# Reshaping an antibody against a TNT domain-containing protein

The target is a TNT domain-containing protein from Burkholderiaceae, or possibly one domain of it: MAGFGASKTVDVVSEAANSTSTSTAIQTYWPPNSGFFTQPVNQTLEAGTVVSRYGGFYDASGNFVDYGNFVAPADIPYGMRALPPGTDASKPLSVYQVVTPIQNVPTGPASPWFGELGLGTQHQLPLTIQDYLDSGALQLLNRTNPTK

The starting binder is an antibody Fv: VH: QVQLVQSGAEVKKPGASVKVSCKASGYISPSDRDHWVRQAPGQGLEWMGTIRIYLGKTNYAQKFQGRVSMTRDTSTSTVYMELSSLRYEDTAVYYCARAAHGDPELGPFSDHISLAYWGQGTLVTVSS VL: QSVLTQPASVSGSPGQSITISCTGTSSDTGDFDYISWYQQHPGKAPKLMIYENSIRPSGVSSRFSGSKSGNTASLTISGLQAEDEADYYCFSLYTKKIWVFGGGTKLTVL

Modelled complex:
């Protein structure tokens, strides 16, 4: 029980410490491995699955656009998503339902990063949010825009 | 890390066409998008259009509609920009640029707007 | 003739701070929400300096900062150095799937 979990916890702490160290030009702001704590495993997101994402913006004509591809199960607490500081205050939160199953989706726990716990499930969609909205494979359930 | 290497300089006559290639090395995602940007001598940057690498979907600036064609060959990790009916004012350096997805420098949460990686540029000269 | 307007030139002395503005057309309904900034030295390809209004990519000096208020984005360079002399461009999505650069600003370090 303790040995396996302790080992992964130590690796996570070391990675987070490196990201917040005094290094400058060679440190990346973003987590490695596309933000996955462990090697992701492909899953199918079945129709009816509810996911959410902080992301996207409005173009100069007032259309919502989102060219990102990371989502989480809608019930994942914010701190477990390991998002950059201020993301919840600056980006729209969109809740989507999967309408057409999405195949071959890398899935796994988010790396602890940005001073956040992480370890919540994240999904790296093969295409962009905009692609799935255009095709109807994702359906918007709710969007909460940030107060600016 | 992604590197973009473009084909060499070209000299063309008015009315001809030119096809510039841009080969990527490093990570390639199905959601990746390449942009083409040109710069005439002494002028600013001008966005020409974009292509989705996997999907092949294109969007062109209105100014170039009907004269530009962007294509890709996913087997060689290469994108192409072809500009036809060349005029003297098409003399410019042509850049490919990539808004990469899943890149550690831009992060897994990037919205793919920024042009993180640039080719070295290809000078196209239109002269008689 | 860009919908993103930048001053043609700005200048400053070594050690000073300067700001380059990028203002979207106010006549059209929306704001440009996500501005990125590019530095270009003569004969070189542009380099990404700031994205999403204020985020610095790895390898970009902390002397560069970005901000946005309303329909005006700003690139601020503190502690100005000779190598900062270059052209600077803002860039954003104009309408769905159509992108635009600002006209560019030549920074001179005197």

The heavy chain reaches the target's loops around Trp30, Asn69 and Leu127, while the light chain covers Phe57 through Ala60. Both approach Tyr67 and a helix carrying Asp131 and Asp134.

Numbering runs sequentially along each chain. Binder residues are marked heavy or light, and all others belong to the target. Every structure and outcome here is a model's prediction, with nothing measured in a lab. Each round is compared with the working design, the best so far.

## Around Leu127

What follows from heavy Leu55→Thr/heavy Gly102→Leu, when the leucine rests on Leu127 and the glycine grazes Ser34? The pair is predicted to bind more weakly. Neither new side chain holds a contact, although heavy Tyr54 now meets Leu127. Threonine is plausibly too short to replace leucine's nonpolar packing, but either swap could be responsible.

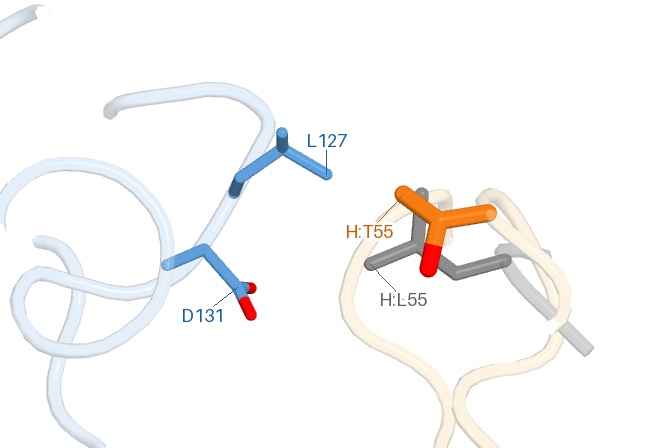
Heavy Leu55→Thr beside Leu127 and Asp131, with the old side chain gray, the new one orange and target residues blue. These views use one predicted model apiece and draw its polar contacts as dashes; the text follows the consensus of the predictions, so the two can differ.

Heavy Ser31 also lies against Leu127, and light Tyr94 packs on Ala60 and bonds to its backbone. How does heavy Ser31→Leu/light Tyr94→Trp fare? Predicted binding is about the same, so the start remains the working design. The leucine adds Asn69, the tryptophan's backbone bonds to Ser61 instead, and light Tyr51 loses its hydrogen bond to Trp30. Gains and losses may cancel.

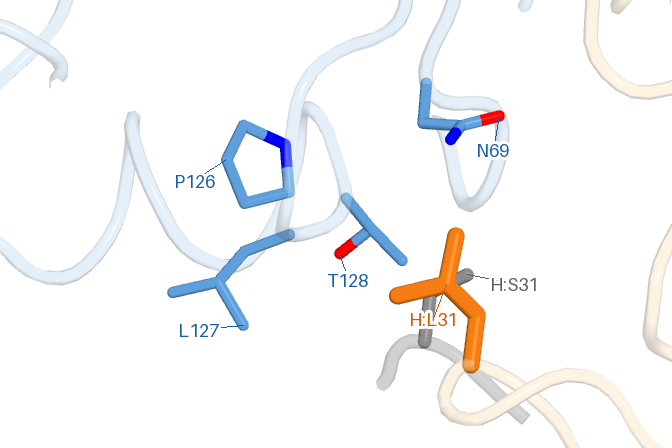
Heavy Ser31→Leu among Asn69, Pro126, Leu127 and Thr128.

And heavy Ser31→Ala alone, at that same Leu127 contact? The modelled interaction gets stronger, and the swap is kept. Alanine still touches Leu127, while the binder shifts and gives up some packing on Trp30 and Phe57. The contacts hardly explain the gain, though a methyl may suit this nonpolar neighbor better than a hydroxyl.

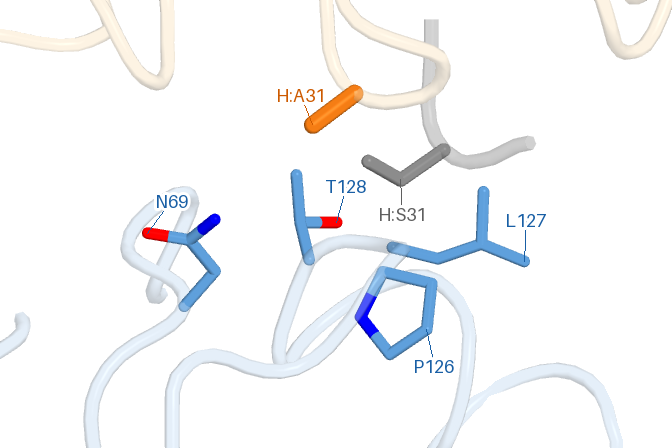
Heavy Ser31→Ala with Asn69, Pro126, Leu127 and Thr128.

## The aromatic patches and the acidic helix

What comes of heavy Phe109→Trp/light Gly30→Ile, with the phenylalanine against Trp30 and Pro84 and the glycine just brushing Ala60? The prediction hardly moves, and neither swap stays. Tryptophan settles on Leu83, isoleucine only skims Ala60 and Ser61, and light Lys96 loses its salt bridge to Asp134. The added bulk seems merely to rearrange contacts.

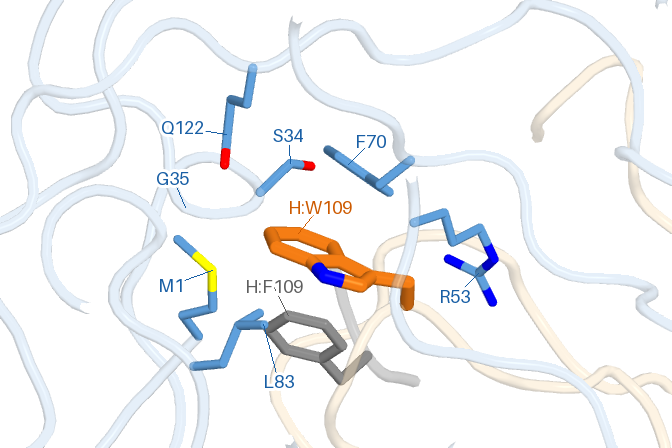
Heavy Phe109→Trp near Ser34, Phe70 and Leu83.

Heavy His112 leans on Tyr67, and light Lys97 forms a salt bridge with Asp134. What does heavy His112→Ser/light Lys97→Tyr do? It is predicted to bind more tightly, and both swaps join the working design. Serine scarcely reaches Tyr67, but the new tyrosine packs against Tyr67, Gln130 and Asp134, with hydrogen bonds to Tyr67 and Asp134. A ring that both packs and bonds may outdo a flexible charge, though the serine could contribute too.

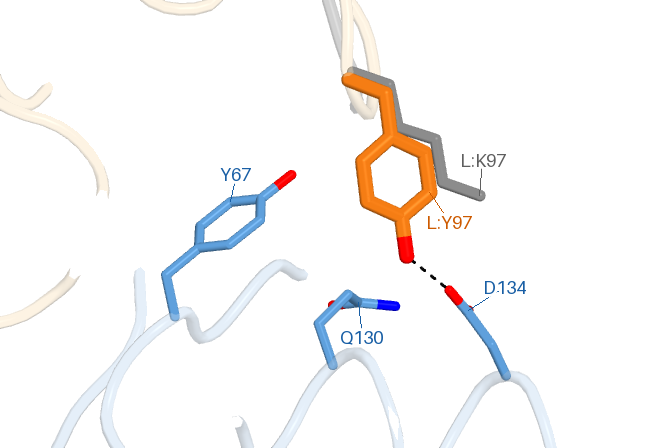
Light Lys97→Tyr with Tyr67, Gln130 and Asp134.

How about heavy Leu106→Phe/light Asp33→Ile, where the leucine grazes Trp30 and the aspartate grazes Phe57 and Tyr58? The modelled interaction gets weaker. Phenylalanine finds no steady partner, while isoleucine packs on Tyr58 and Asp59. The binder moves, losing contacts with Ala60 and a backbone bond between heavy Ala31 and Pro126, probably a poor trade.

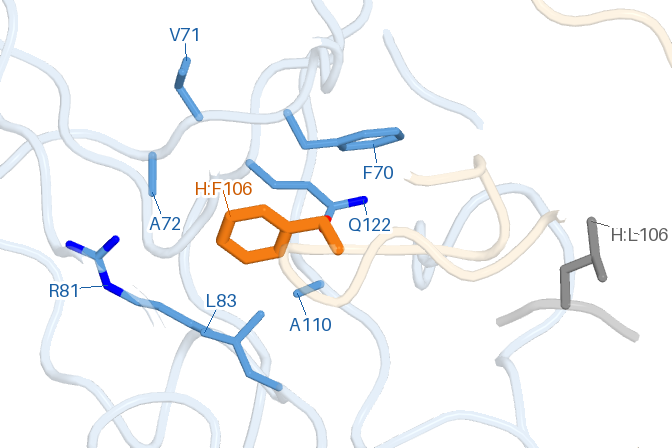
Heavy Leu106→Phe near Phe70, Arg81 and Leu83, with the old binder laid onto the new pose.

Heavy Arg52 pairs with Asp131, and light Leu93 nestles among Phe57, Asp59, Val65 and Tyr67. Where does heavy Arg52→Glu/light Leu93→Phe lead? This version is predicted to bind more weakly. Glutamate puts a negative charge beside Asp131, and phenylalanine lets go of Tyr67. Repulsion is a likely cost, even with heavy Lys57 now reaching Asp134, but the ring may share the blame.

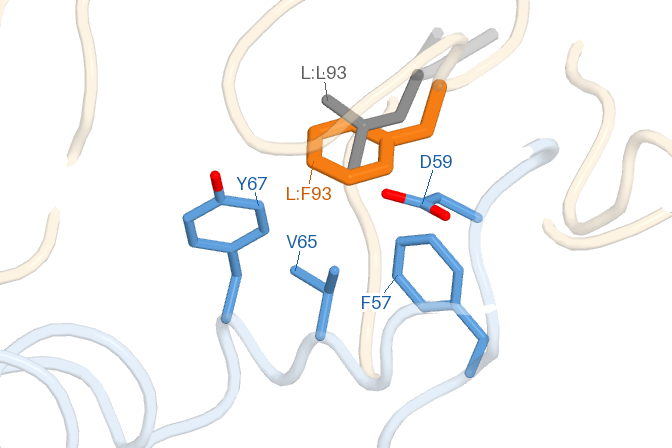
Light Leu93→Phe among Phe57, Asp59, Val65 and Tyr67.

## The loops at Tyr67 and Ala60

What happens with heavy Asp111→Leu, given that the aspartate sits against Tyr67? The computed interaction weakens. Leucine packs on Phe57 instead, so a new hydrophobic contact is not enough. With Arg53 and backbone groups nearby, this spot probably prefers a polar, acidic side chain.

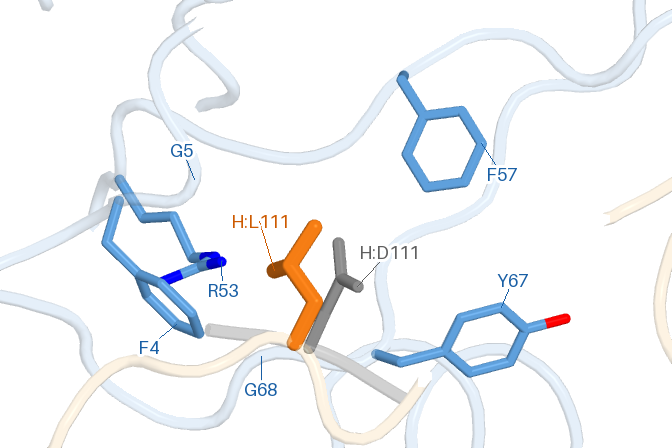
Heavy Asp111→Leu near Arg53, Phe57, Tyr67 and Gly68.

Next door, heavy Ser112 only brushes Tyr67. What does heavy Ser112→Arg change? Predicted binding stays level, and serine remains. Arginine hydrogen-bonds to Asn69, but the pose shifts and light Tyr97 loses its packing on Tyr67 and Gln130. One gain apparently offsets a loss elsewhere.

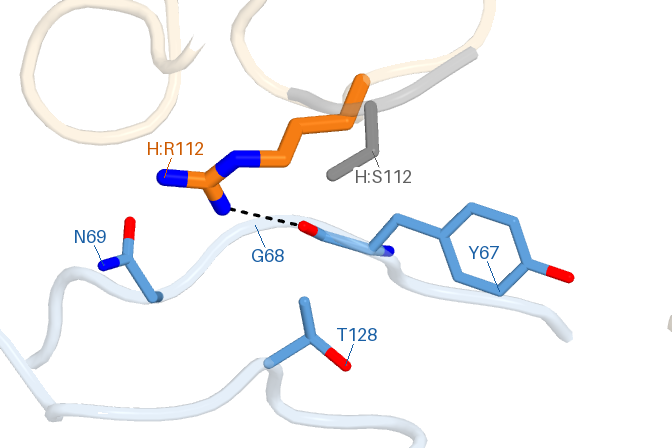
Heavy Ser112→Arg beside Tyr67, Gly68, Asn69 and Thr128.

Light Thr29 bonds to the Ala60 backbone and touches Ser61, whereas light Ile55 has no steady partner. What of light Thr29→Val/light Ile55→Asn? The modelled interaction is essentially unchanged, and the pair is set aside. Valine packs on Ala60 and asparagine stays free, suggesting that the threonine's hydrogen bond is dispensable.

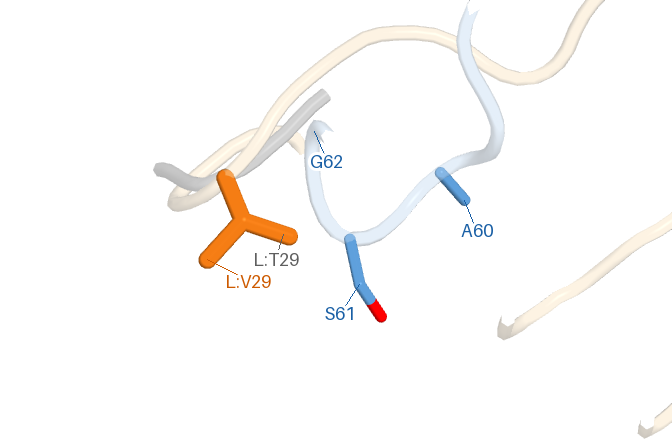
Light Thr29→Val with Ala60, Ser61 and Gly62.

How does heavy Leu106→Val/light Leu93→Phe turn out, with the first leucine skimming Trp30 and the second among Phe57, Asp59, Val65 and Tyr67? It is predicted to bind more weakly. Both replacements keep those neighbors, while light Thr29 loses its Ala60 bond and heavy Asp111 gains a salt bridge to Lys91. The contacts offer little explanation. Both positions have now featured in two setbacks, though never alone.

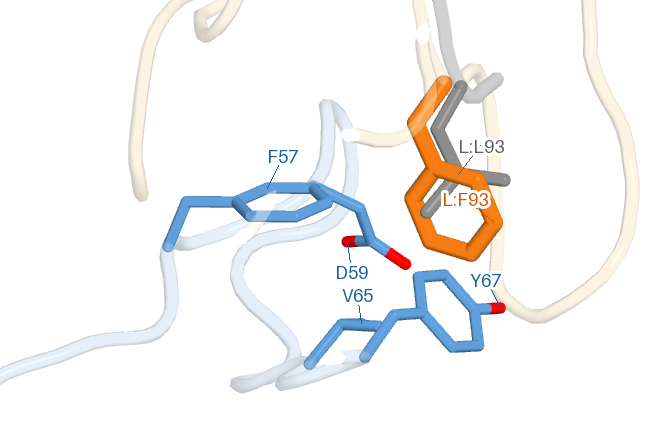
Light Leu93→Phe surrounded by Phe57, Asp59, Val65 and Tyr67.

Heavy Ser114 holds no contact, and light Thr29 still meets Ala60 and Ser61. What is the effect of heavy Ser114→Tyr/light Thr29→Asn? The prediction is much the same, so neither is adopted. Tyrosine finds no partner and asparagine keeps only Ser61. New salt bridges from heavy Arg33 and heavy Arg52 to the helix may balance contacts lost at Ala60 and Tyr67.

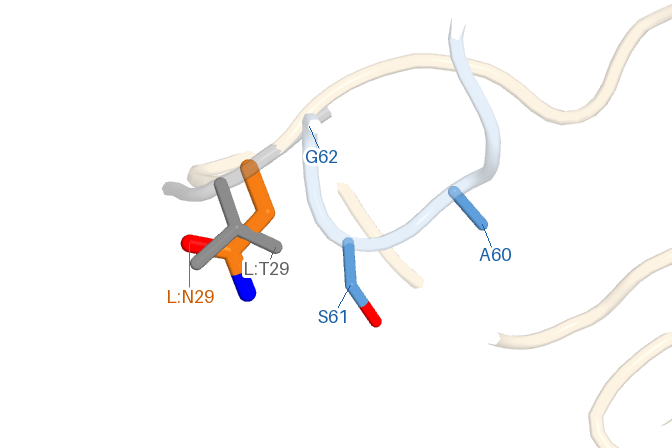
Light Thr29→Asn next to Ala60, Ser61 and Gly62.

What about heavy Pro30→Lys/heavy His101→Pro, when the proline lightly touches Pro126 and Leu127, and the histidine skims Tyr67, Gly68 and Asn69? The modelled interaction gets stronger, and both swaps carry forward. In a shifted pose, lysine packs on Pro126 and the new proline on Gly68 and Asn69. Proline may stiffen its loop in a close-fitting shape, though the two effects cannot be separated.

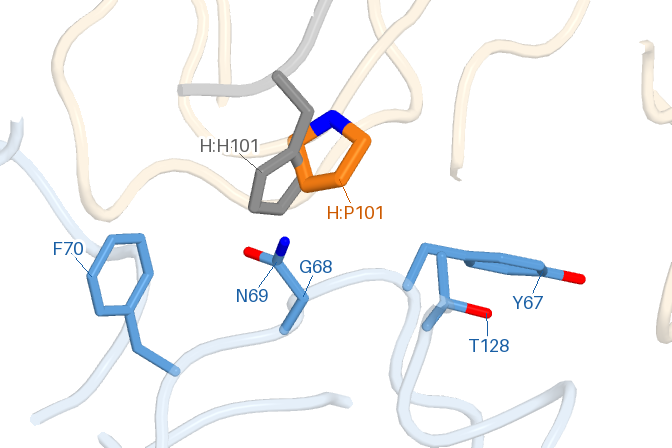
Heavy His101→Pro along Tyr67, Gly68, Asn69 and Phe70.

## The charged rim

Light Leu93 rests on Phe57, Asp59 and Val65, while light Tyr97 packs on Tyr67 and Gln130 and bonds to Asp134. What does light Leu93→Arg/light Tyr97→Arg bring? It is predicted to bind far more weakly. The arginines form salt bridges with Asp59 and Asp134, yet the tyrosine's packing disappears, along with other contacts at Phe57, Ala60 and Pro126. Charge pairing probably cannot repay the lost fit and the cost of drawing arginine out of water beside nonpolar residues.

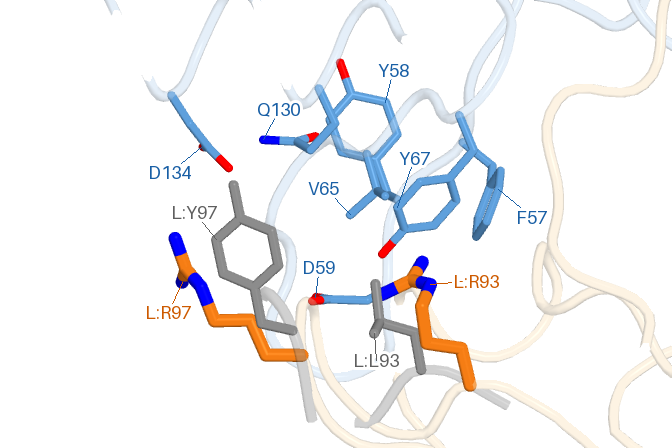
Light Leu93→Arg/light Tyr97→Arg with Phe57, Asp59, Val65, Tyr67 and Asp134.

And light Glu52→Leu/light Thr95→Asn, where the glutamate pairs with Lys91 and the threonine grazes Asp59 and Ser61? Predicted binding weakens. Leucine makes no steady contact, asparagine adds only a glancing one with Asn63, and heavy-chain contacts at Pro126 and Leu127 slip. The broken salt bridge is the likeliest cause, although it is not tested alone.

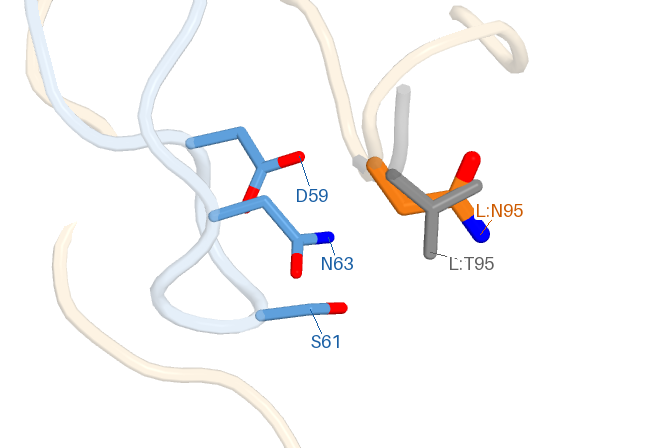
Light Thr95→Asn near Asp59, Ser61 and Asn63.

Heavy Arg33 just reaches Tyr67, and light Tyr94 shares a backbone bond with Ala60. How does heavy Arg33→Tyr/light Tyr94→Leu compare? The modelled interaction holds about steady, leaving the working design as it is. The new tyrosine packs on Tyr67 and bonds to Thr128 and Asp131, while leucine keeps the backbone bond and adds bonds to Ser61. Why these extras bring no gain is unclear, but backbone bonding may explain why light position 94 accepts different side chains.

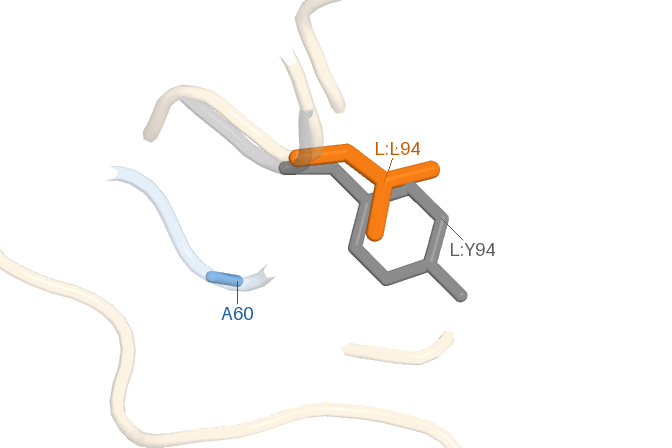
Light Tyr94→Leu beside Ala60.

## The whole interface

The best design overall carries heavy Pro30→Lys/Ser31→Ala/His101→Pro/His112→Ser and light Lys97→Tyr. It is predicted to bind far more tightly than the start, with a confidently modelled interface.

Its sequence is: VH: QVQLVQSGAEVKKPGASVKVSCKASGYISKADRDHWVRQAPGQGLEWMGTIRIYLGKTNYAQKFQGRVSMTRDTSTSTVYMELSSLRYEDTAVYYCARAAPGDPELGPFSDSISLAYWGQGTLVTVSS VL: QSVLTQPASVSGSPGQSITISCTGTSSDTGDFDYISWYQQHPGKAPKLMIYENSIRPSGVSSRFSGSKSGNTASLTISGLQAEDEADYYCFSLYTKYIWVFGGGTKLTVL

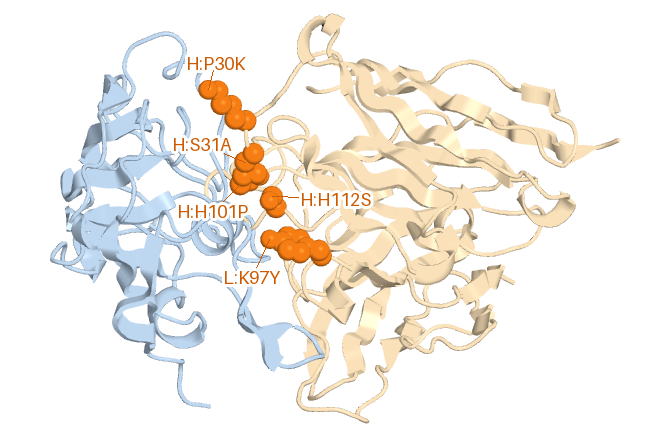
The final complex, with the target pale blue, the binder pale orange and side chains that differ from the start as orange spheres.

So what does this target want? The predictions favor nonpolar and aromatic packing on Phe57, Val65 and Tyr67, supplied by light Leu93, light Tyr97, light Trp99 and heavy Ile113. Heavy Pro108 and heavy Phe109 cover Trp30 and Phe70. At Pro126 and Leu127 they favor small heavy Ala31, alongside heavy Lys30 and heavy Leu55, with heavy Pro101 against Gly68 and Asn69.

Around that packing, they favor matched polar partners: heavy Arg52 for Asp131, light Glu52 for Lys91, the hydroxyl of light Tyr97 for Asp134, and heavy Asp111, which in the final model pairs with Arg53. Light positions 29 and 94 appear tolerant.

They count against a negative charge facing Asp131, leucine in place of either of those binder acids, bulkier side chains at light position 93, replacing heavy Leu106, and trading close packing for salt bridges. Only the lessons at heavy positions 31 and 111 rest on single swaps that changed the outcome, so the others are less certain.